Recognition of ribosomal protein uL23 by a nanobody

The site considered here, on the bacterial large ribosomal subunit protein uL23, mixes oily side chains with charges of both signs. A binder must cover the nonpolar surface without stripping water from charged groups that then find no partner. All structures and outcomes are computed, not measured: each effect comes from comparing how predicted interfaces score.

Target sequence: MEARDVILRPVVTESSMADIDDKRYTFDVDTRATKTQIKSAIEEIFDVKVIKLNVMNVKGHLKRQGRYSGYTKKRRKAIVTLSADSKEIKLFNEE

Starting nanobody: QVQLQESGGGLVQAGGSLRLSCAVSGSSIRLYFMDWYRQAPGKQRELVASLFLENYTKYADSVKGRFTITRDNAKNTVYLQMNSLKPEDTAVYYCHARGVPEDGPDDILDYWGQGTQVTVSS

Predicted complex (target, then binder):
């Protein structure tokens, strides 16, 4: 499984953005990805050093989209903590 | 609906340069993996370049140092600058996007352009 197939997108919320001050970043990852694959993918894509990794599976839930209601798909989220010596992951430029 | 439209392909002599563009409508590309793939006749489609977030890039070994992927978020457009072109770069080049659309299902989806032909003559 290629690194770019493991990491799907960054999770960008006010809560996850606040965690960046502690070198913690949250991503949606492939539901089949192992902790080892996720760690390796993050380190490869971003050229960073991961010291801690928490993974959780998020079940689908009911969501309304316009006139439609439907269930969101299952997600696997990874919260990565980088070493103090590591580069940060740049999600956005500061304005 | 997310749509990708490539442009900038054509015929060029070896050693020349081309710049491909991929204009995206229907969603911001800020959080997408934006990629260029190419496919020569009788060969499998291969990743040429990938861009994620600010400037996290990956290039096929065969194009490193010659090709550069960039984006312009204001124009919602991704570019592939191709320098020092070789006959073996001849292929149909495809823009590819992977991400969550702003107006659509809350799913990671893949989108492909129709492709643009690049022909490098010797």
């Amino acid at each position: 499984m290629e690194a770019r197939d493991v990491i799907l997108r960054p999770v960008v919320t006010e809560s996850s953005m606040a965690d960046i001050d502690d070198k913690r970043y949250t991503f949606d990852v492939d539901t089949r990805a192992t902790k080892t694959q996720i760690k390796s993918a993050i380190e490869e894509i971003f050229d960073v050093k991961v010291i801690k990794l928490n993974v959780m599976n998020v079940k689908g839930h009911l969501k309304r989209q316009g006139r439609y209601s439907g269930y969101t798909k299952k997600r696997r989220k990874a919260i990565v903590t980088l070493s103090a010596d590591s580069k940060e992951i740049k999600l956005f430029n500061e304005e | 609906q997310v749509q990708l439209q490539e442009s900038g392909g054509g015929l060029v002599q070896a050693g020349g340069s081309l710049r491909l563009s991929c204009a995206v409508s229907g969603s911001s590309i800020r959080l997408y993996f934006m990629d260029w793939y190419r496919q020569a006749p009788g060969k499998q489609r291969e990743l040429v370049a990938s861009l994620f977030l600010e400037n996290y890039t990956k290039y096929a070994d065969s194009v490193k140092g010659r090709f550069t992927i960039t984006r312009d978020n204001a124009k919602n457009t991704v570019y592939l600058q191709m320098n020092s072109l070789k006959p073996e770069d001849t292929a149909v080049y495809y823009c590819h996007a992977r991400g969550v659309p702003e107006d659509g299902p809350d799913d990671i989806l893949d989108y492909w352009g129709q492709g643009t032909q690049v022909t490098v003559s010797s």

Numbering is sequential along each chain and follows no antibody scheme. Replacements are always in the nanobody, and each candidate is compared with the parent, the best design so far.

1. F33I+F52I+D106S. In the parent, F33 of CDR1 rests on target R4, F52 of CDR2 covers target P10 and F46, and D106 of CDR3 forms salt bridges with target R9 and R75. The candidate scores far below the parent and has no reliable pose. Losing two rings and a charge may weaken all three loops at once.

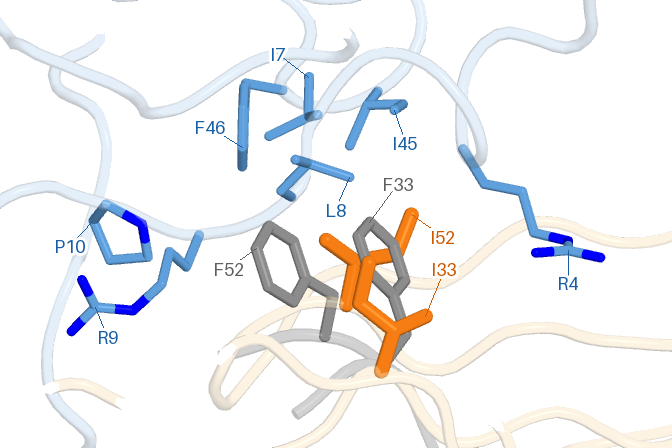
F52I and F33I near target R4, P10 and F46, with old side chains gray, new ones orange and target residues blue. In every panel, a dashed line is a polar contact in that particular model; only those that persist from model to model count as bonds in the text.

2. F52M+Y56W+D107N. F52 lies on target P10 and F46, Y56 touches target I45 and F46 and hydrogen-bonds to the K90 backbone, and D107 meets target K73. By the score this candidate is greatly inferior. Its placement is uncertain, but a flexible methionine and a larger ring may fit the nonpolar patch poorly.

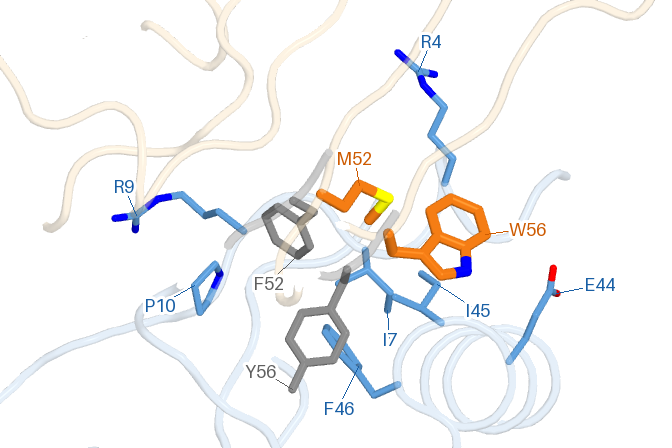
F52M and Y56W near target P10, I45 and F46.

3. S50W+Y56E+G104L. S50 grazes target R4, Y56 lies against target I45 and F46, and G104 has no lasting contact. The result falls far below the parent, with no dependable binding geometry. Tryptophan could crowd the arginine, and glutamate would bring charge to an oily surface.

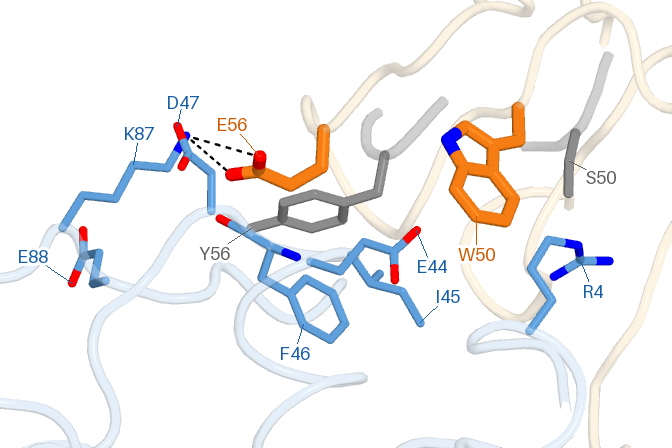
Y56E and S50W near target R4, E44, I45 and F46.

4. L31F+F33Y+D107E. L31 contacts target V12 and F92, F33 target R4, and D107 target K73. This candidate scores above the parent and takes its place. F31 now reaches target P10 as well, Y33 adds target L8 and a hydrogen bond to the I7 backbone, and E107 forms a salt bridge with target K73. A broader ring, a hydroxyl and a longer acid each plausibly help, though their shares cannot be separated. Together they appear to outweigh the loss of the nanobody's Y37 bond to target R4, K58 bridge to target E2 and F52 contact with target P10.

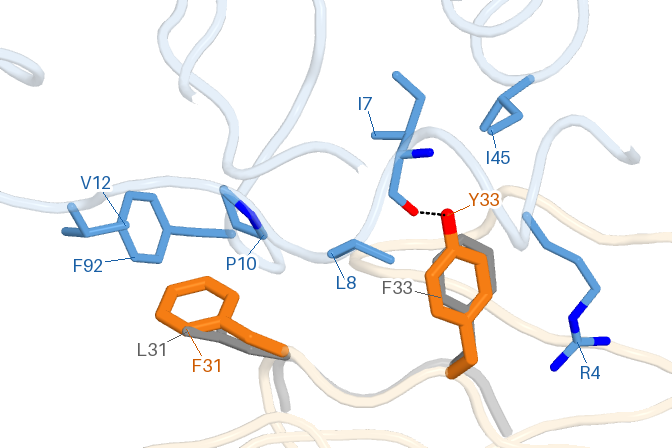
L31F and F33Y near target I7, L8, P10, V12 and F92.

5. Y56M+D103N+G104M. Y56 touches target F46 and bonds to the K90 backbone, while D103 and G104 only brush the target around Q65 and Y68. The score drops far below the parent's. M56 contacts target I45 and F46 but makes no hydrogen bond, N103 and M104 find no steady partners, and nanobody L53 leaves target L91. Nonpolar contact alone may be an incomplete substitute for tyrosine.

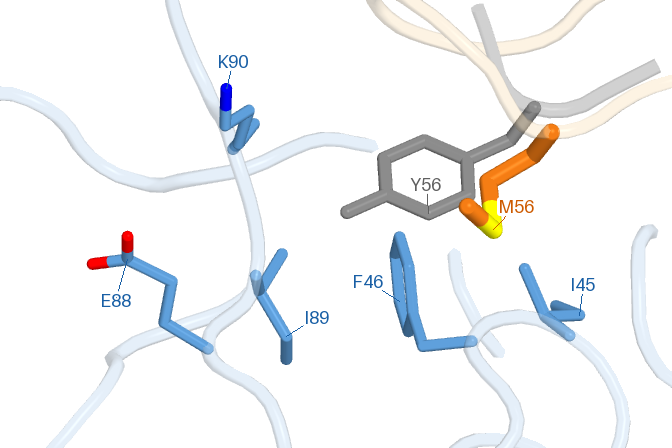
Y56M near target I45, F46 and K90.

6. Y33D+R98K+V100P. Y33 engages target R4, L8 and the I7 backbone; in CDR3, R98 pairs with target D5 and V100 rests on target R9. The candidate proves much inferior by the score, and its pose is unresolved. Aspartate lacks the ring's reach, lysine offers fewer hydrogen-bond donors than arginine, and proline constrains the loop; any of these could contribute.

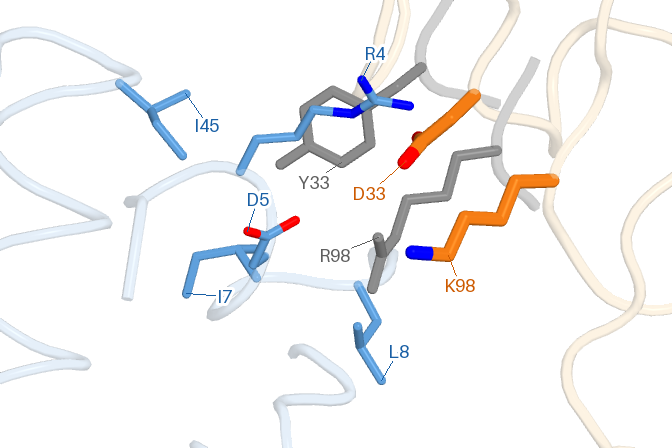
Y33D and R98K near target R4, D5, I7 and L8.

7. L53V+D106T+E107W. L53 spans target P10, F46 and L91. In this parent D106 touches target T72 and bonds through its backbone to target R75, while E107 pairs with target K73. The candidate scores below the parent. V53 keeps only L91, and T106 and W107 merely lean on R75 and K73. Reduced nonpolar cover and lost polar bonds are both likely costs.

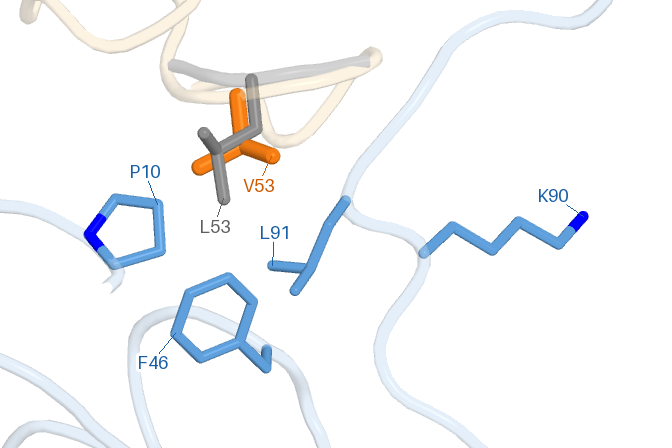
L53V near target P10, F46 and L91.

8. V100L+P101F+D106Q. V100 contacts target R9, P101 skims target Q65, and D106 meets target T72 and R75. This combination scores far below the parent. Yet L100 gains a backbone bond to target R9 and contact with D28, and Q106 hydrogen-bonds to target R75. F101 has no stable partner, and nanobody Y56 loses target F46 and K90. The local contacts do not readily explain so large a fall.

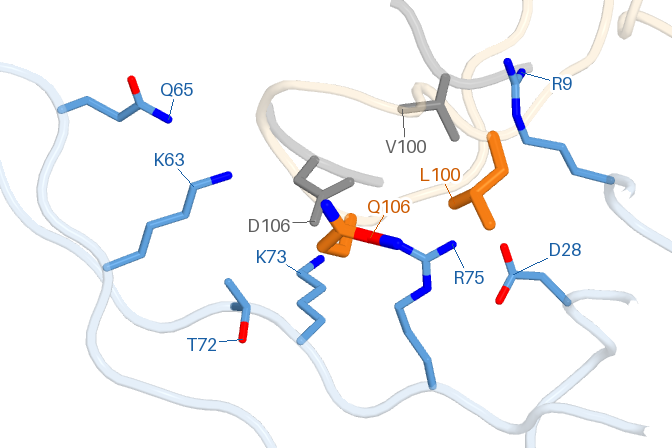
D106Q and V100L near target R9, D28, T72 and R75.

9. E54D+E102Y+D103S. E54 lies along target K90, F92 and N93, E102 makes a backbone bond to target Q65, and D103 barely reaches that region. The candidate is markedly inferior by the score and cannot be placed with confidence. Removing two CDR3 acids may reduce attraction to the target's basic residues, but the contacts give no clear cause.

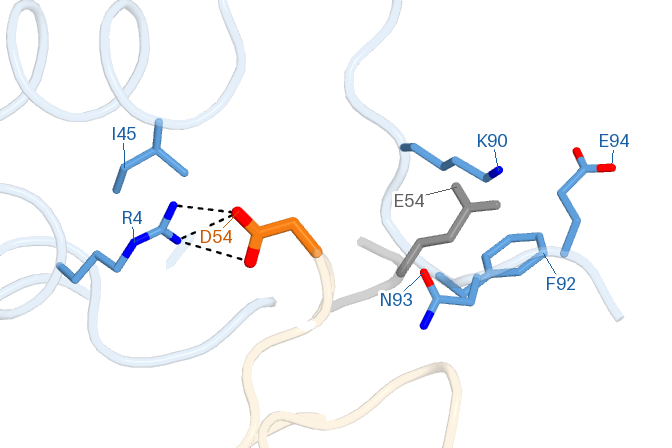
E54D near target K90, F92 and N93.

10. E54G+N55I+V100S. E54 contacts target K90, F92 and N93, N55 has no steady partner, and V100 rests on target R9. The candidate scores far above the parent and succeeds it. G54 makes a backbone bond to target N93, I55 settles on target F46, and S100 hydrogen-bonds to target R9. Elsewhere, nanobody R30 pairs with target E94, F31 reaches target L91 and F52 regains target P10, while L53 releases L91 and Y56 gives up F46 and K90. Glycine may let CDR2 reseat itself with isoleucine against the target's ring, although no single replacement can be credited.

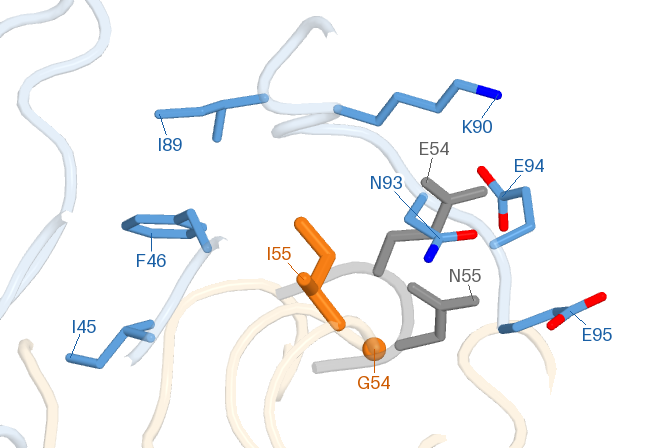
E54G and N55I near target F46, K90 and N93.

11. R30G+D35V+R98I. R30 touches target F92 and pairs with E94, D35 pairs with target R4, and R98 binds target D5 and the R4 backbone. The score lies far below the parent's, and no trustworthy pose emerges. All three replacements remove a salt-bridging charge, which probably leaves the target's charges poorly compensated.

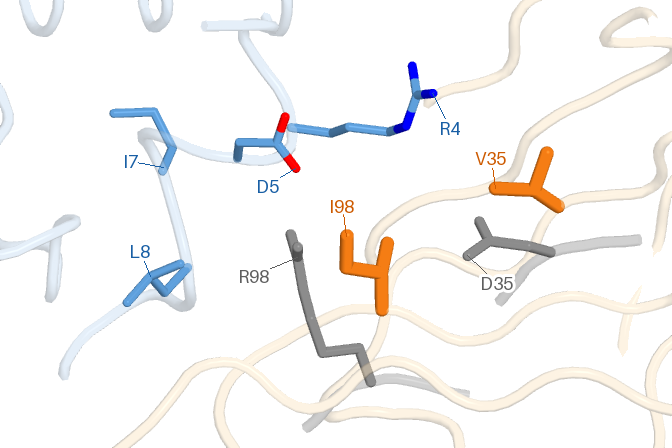
R98I and D35V near target R4 and D5.

12. L53I+Y56D+D106Y. L53 covers target P10 and F46. Y56 now bonds to target E44 and touches I45, while D106 again bridges target R9 and R75. By the score the candidate is far inferior, with its pose in doubt. D56 might repel E44, and tyrosine cannot balance two arginines as a carboxylate can.

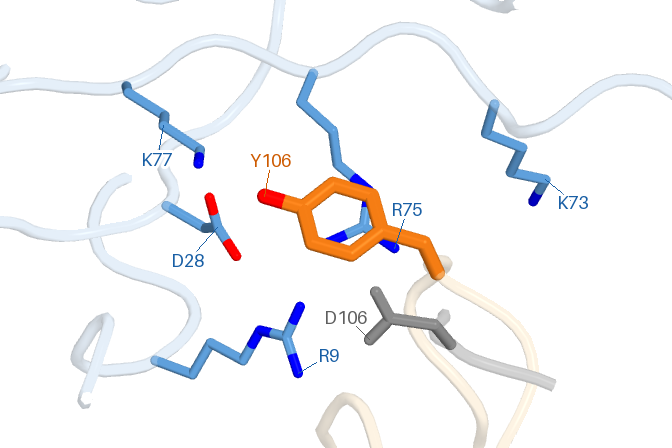
D106Y, laid onto the parent's pose, near target R9 and R75.

13. R30K+I55V+Y56K. R30 meets target F92 and E94, I55 target F46, and Y56 target E44 and I45. This candidate scores well below the parent, by a wide margin, and has no settled pose. Lysine retains the charge at 30 and could pair with E44 from 56, so the loss suggests that shape and reach also matter.

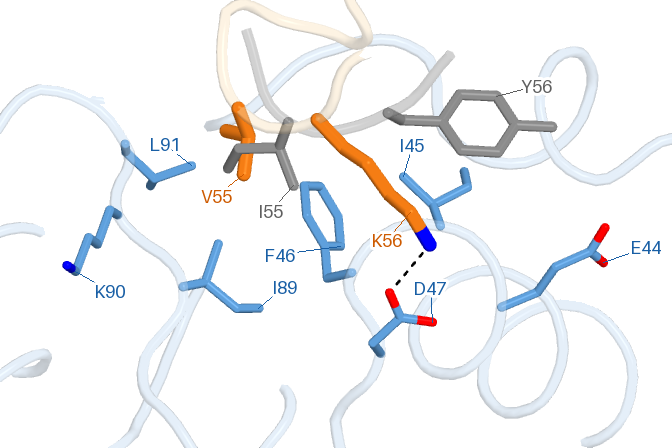
I55V and Y56K near target E44, I45 and F46.

14. G54H+R98W+D106K. G54 bonds to target N93, R98 to target D5 and the R4 backbone, and D106 to target R9 and R75. The outcome is a score far below the parent's. In a shifted pose, H54 touches target F92 and bonds to the N93 backbone, W98 lies on R4 and D5 without a salt bridge, and K106 brings positive charge close to R9. Nanobody R30 also loses target E94. Broken ion pairs and added repulsion are the likely penalties.

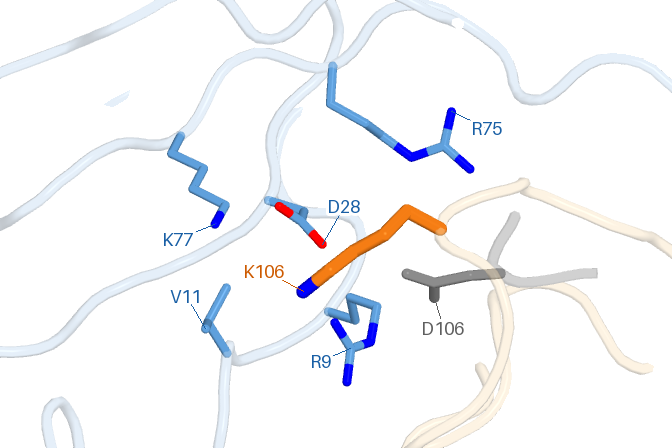
D106K near target R9 and R75, with the parent laid onto the new pose.

15. I55R+K58R+S100T. I55 rests on target F46, K58 pairs with target E2, and S100 bonds to target R9. The candidate is inferior by a large margin in score. R55 lies against the like charge of target K90, R58 switches to target E44, and T100 scarcely meets R9. Nanobody Y56 and L53 recover earlier contacts, but R30 loses target E94 and F31 loses target L91. Trading nonpolar contact for repulsion probably contributes, as may the missing bond to R9.

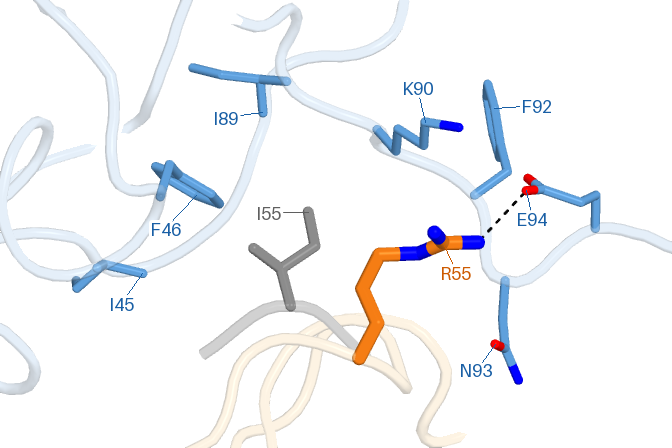
I55R near target F46 and K90.

16. R30Y+Y33F+D106V. R30 engages target F92 and E94, Y33 target R4, I7 and L8, and D106 target R9 and R75. The candidate scores far below the parent. The pose moves: Y30 bonds to the target backbone at L91 and N93, F33 touches target R4 and I45 without the I7 bond, and V106 contacts target R9, D28 and R75. New backbone bonds from CDR3 to target R9 apparently fail to offset the lost salt bridges and hydrogen bonds.

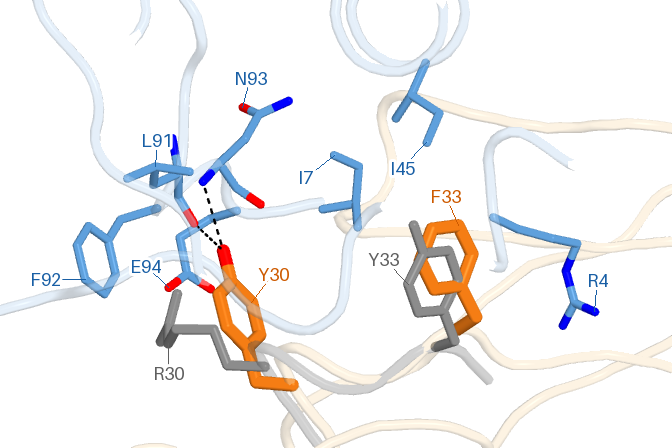
R30Y and Y33F near target R4, I7, L91, F92 and N93.

The best design is candidate 10, which carries L31F+F33Y+D107E and E54G+N55I+V100S. It scores far above the starting nanobody, and its interface is predicted with confidence.

Final sequence: QVQLQESGGGLVQAGGSLRLSCAVSGSSIRFYYMDWYRQAPGKQRELVASLFLGIYTKYADSVKGRFTITRDNAKNTVYLQMNSLKPEDTAVYYCHARGSPEDGPDEILDYWGQGTQVTVSS

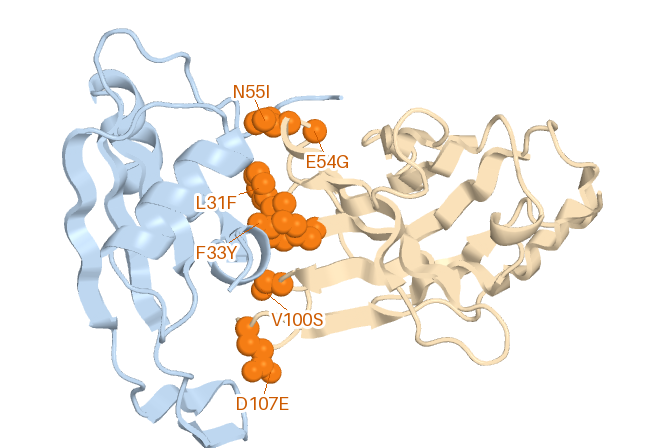
The final complex, with the target pale blue, the nanobody pale orange and side chains that differ from the start as orange spheres.

The predictions favor a nonpolar center bordered by matched charges, with the caution that every replacement was tested alongside others. At the center, nanobody F31, F52, L53 and I55 cover target P10, V12, I45, F46, L91 and F92 with aromatic or branched side chains. Tyrosine suits position 33, where it bonds to the target's I7 backbone, and position 56, where it bonds to target E44. Small residues accompany the best score at 54 and 100: glycine beside target N93, and serine bonded to target R9. Framework R71 and N73 of the nanobody add bonds to the target's C-terminal backbone.

Around this center, the predictions favor nanobody acids at 35, 106 and 107, facing target R4, the R9 and R75 pair, and K73, respectively. They favor bases at 30, 58 and 98, facing target E94, E2 and D5. Changes to avoid, on this computed evidence, are shrinking the central nonpolar side chains, exchanging salt bridges for mere bulk, and placing positive charge beside target R9 or K90. Every candidate that replaces Y56, R98 or D106 scores below its parent, so these are the residues to be most wary of changing.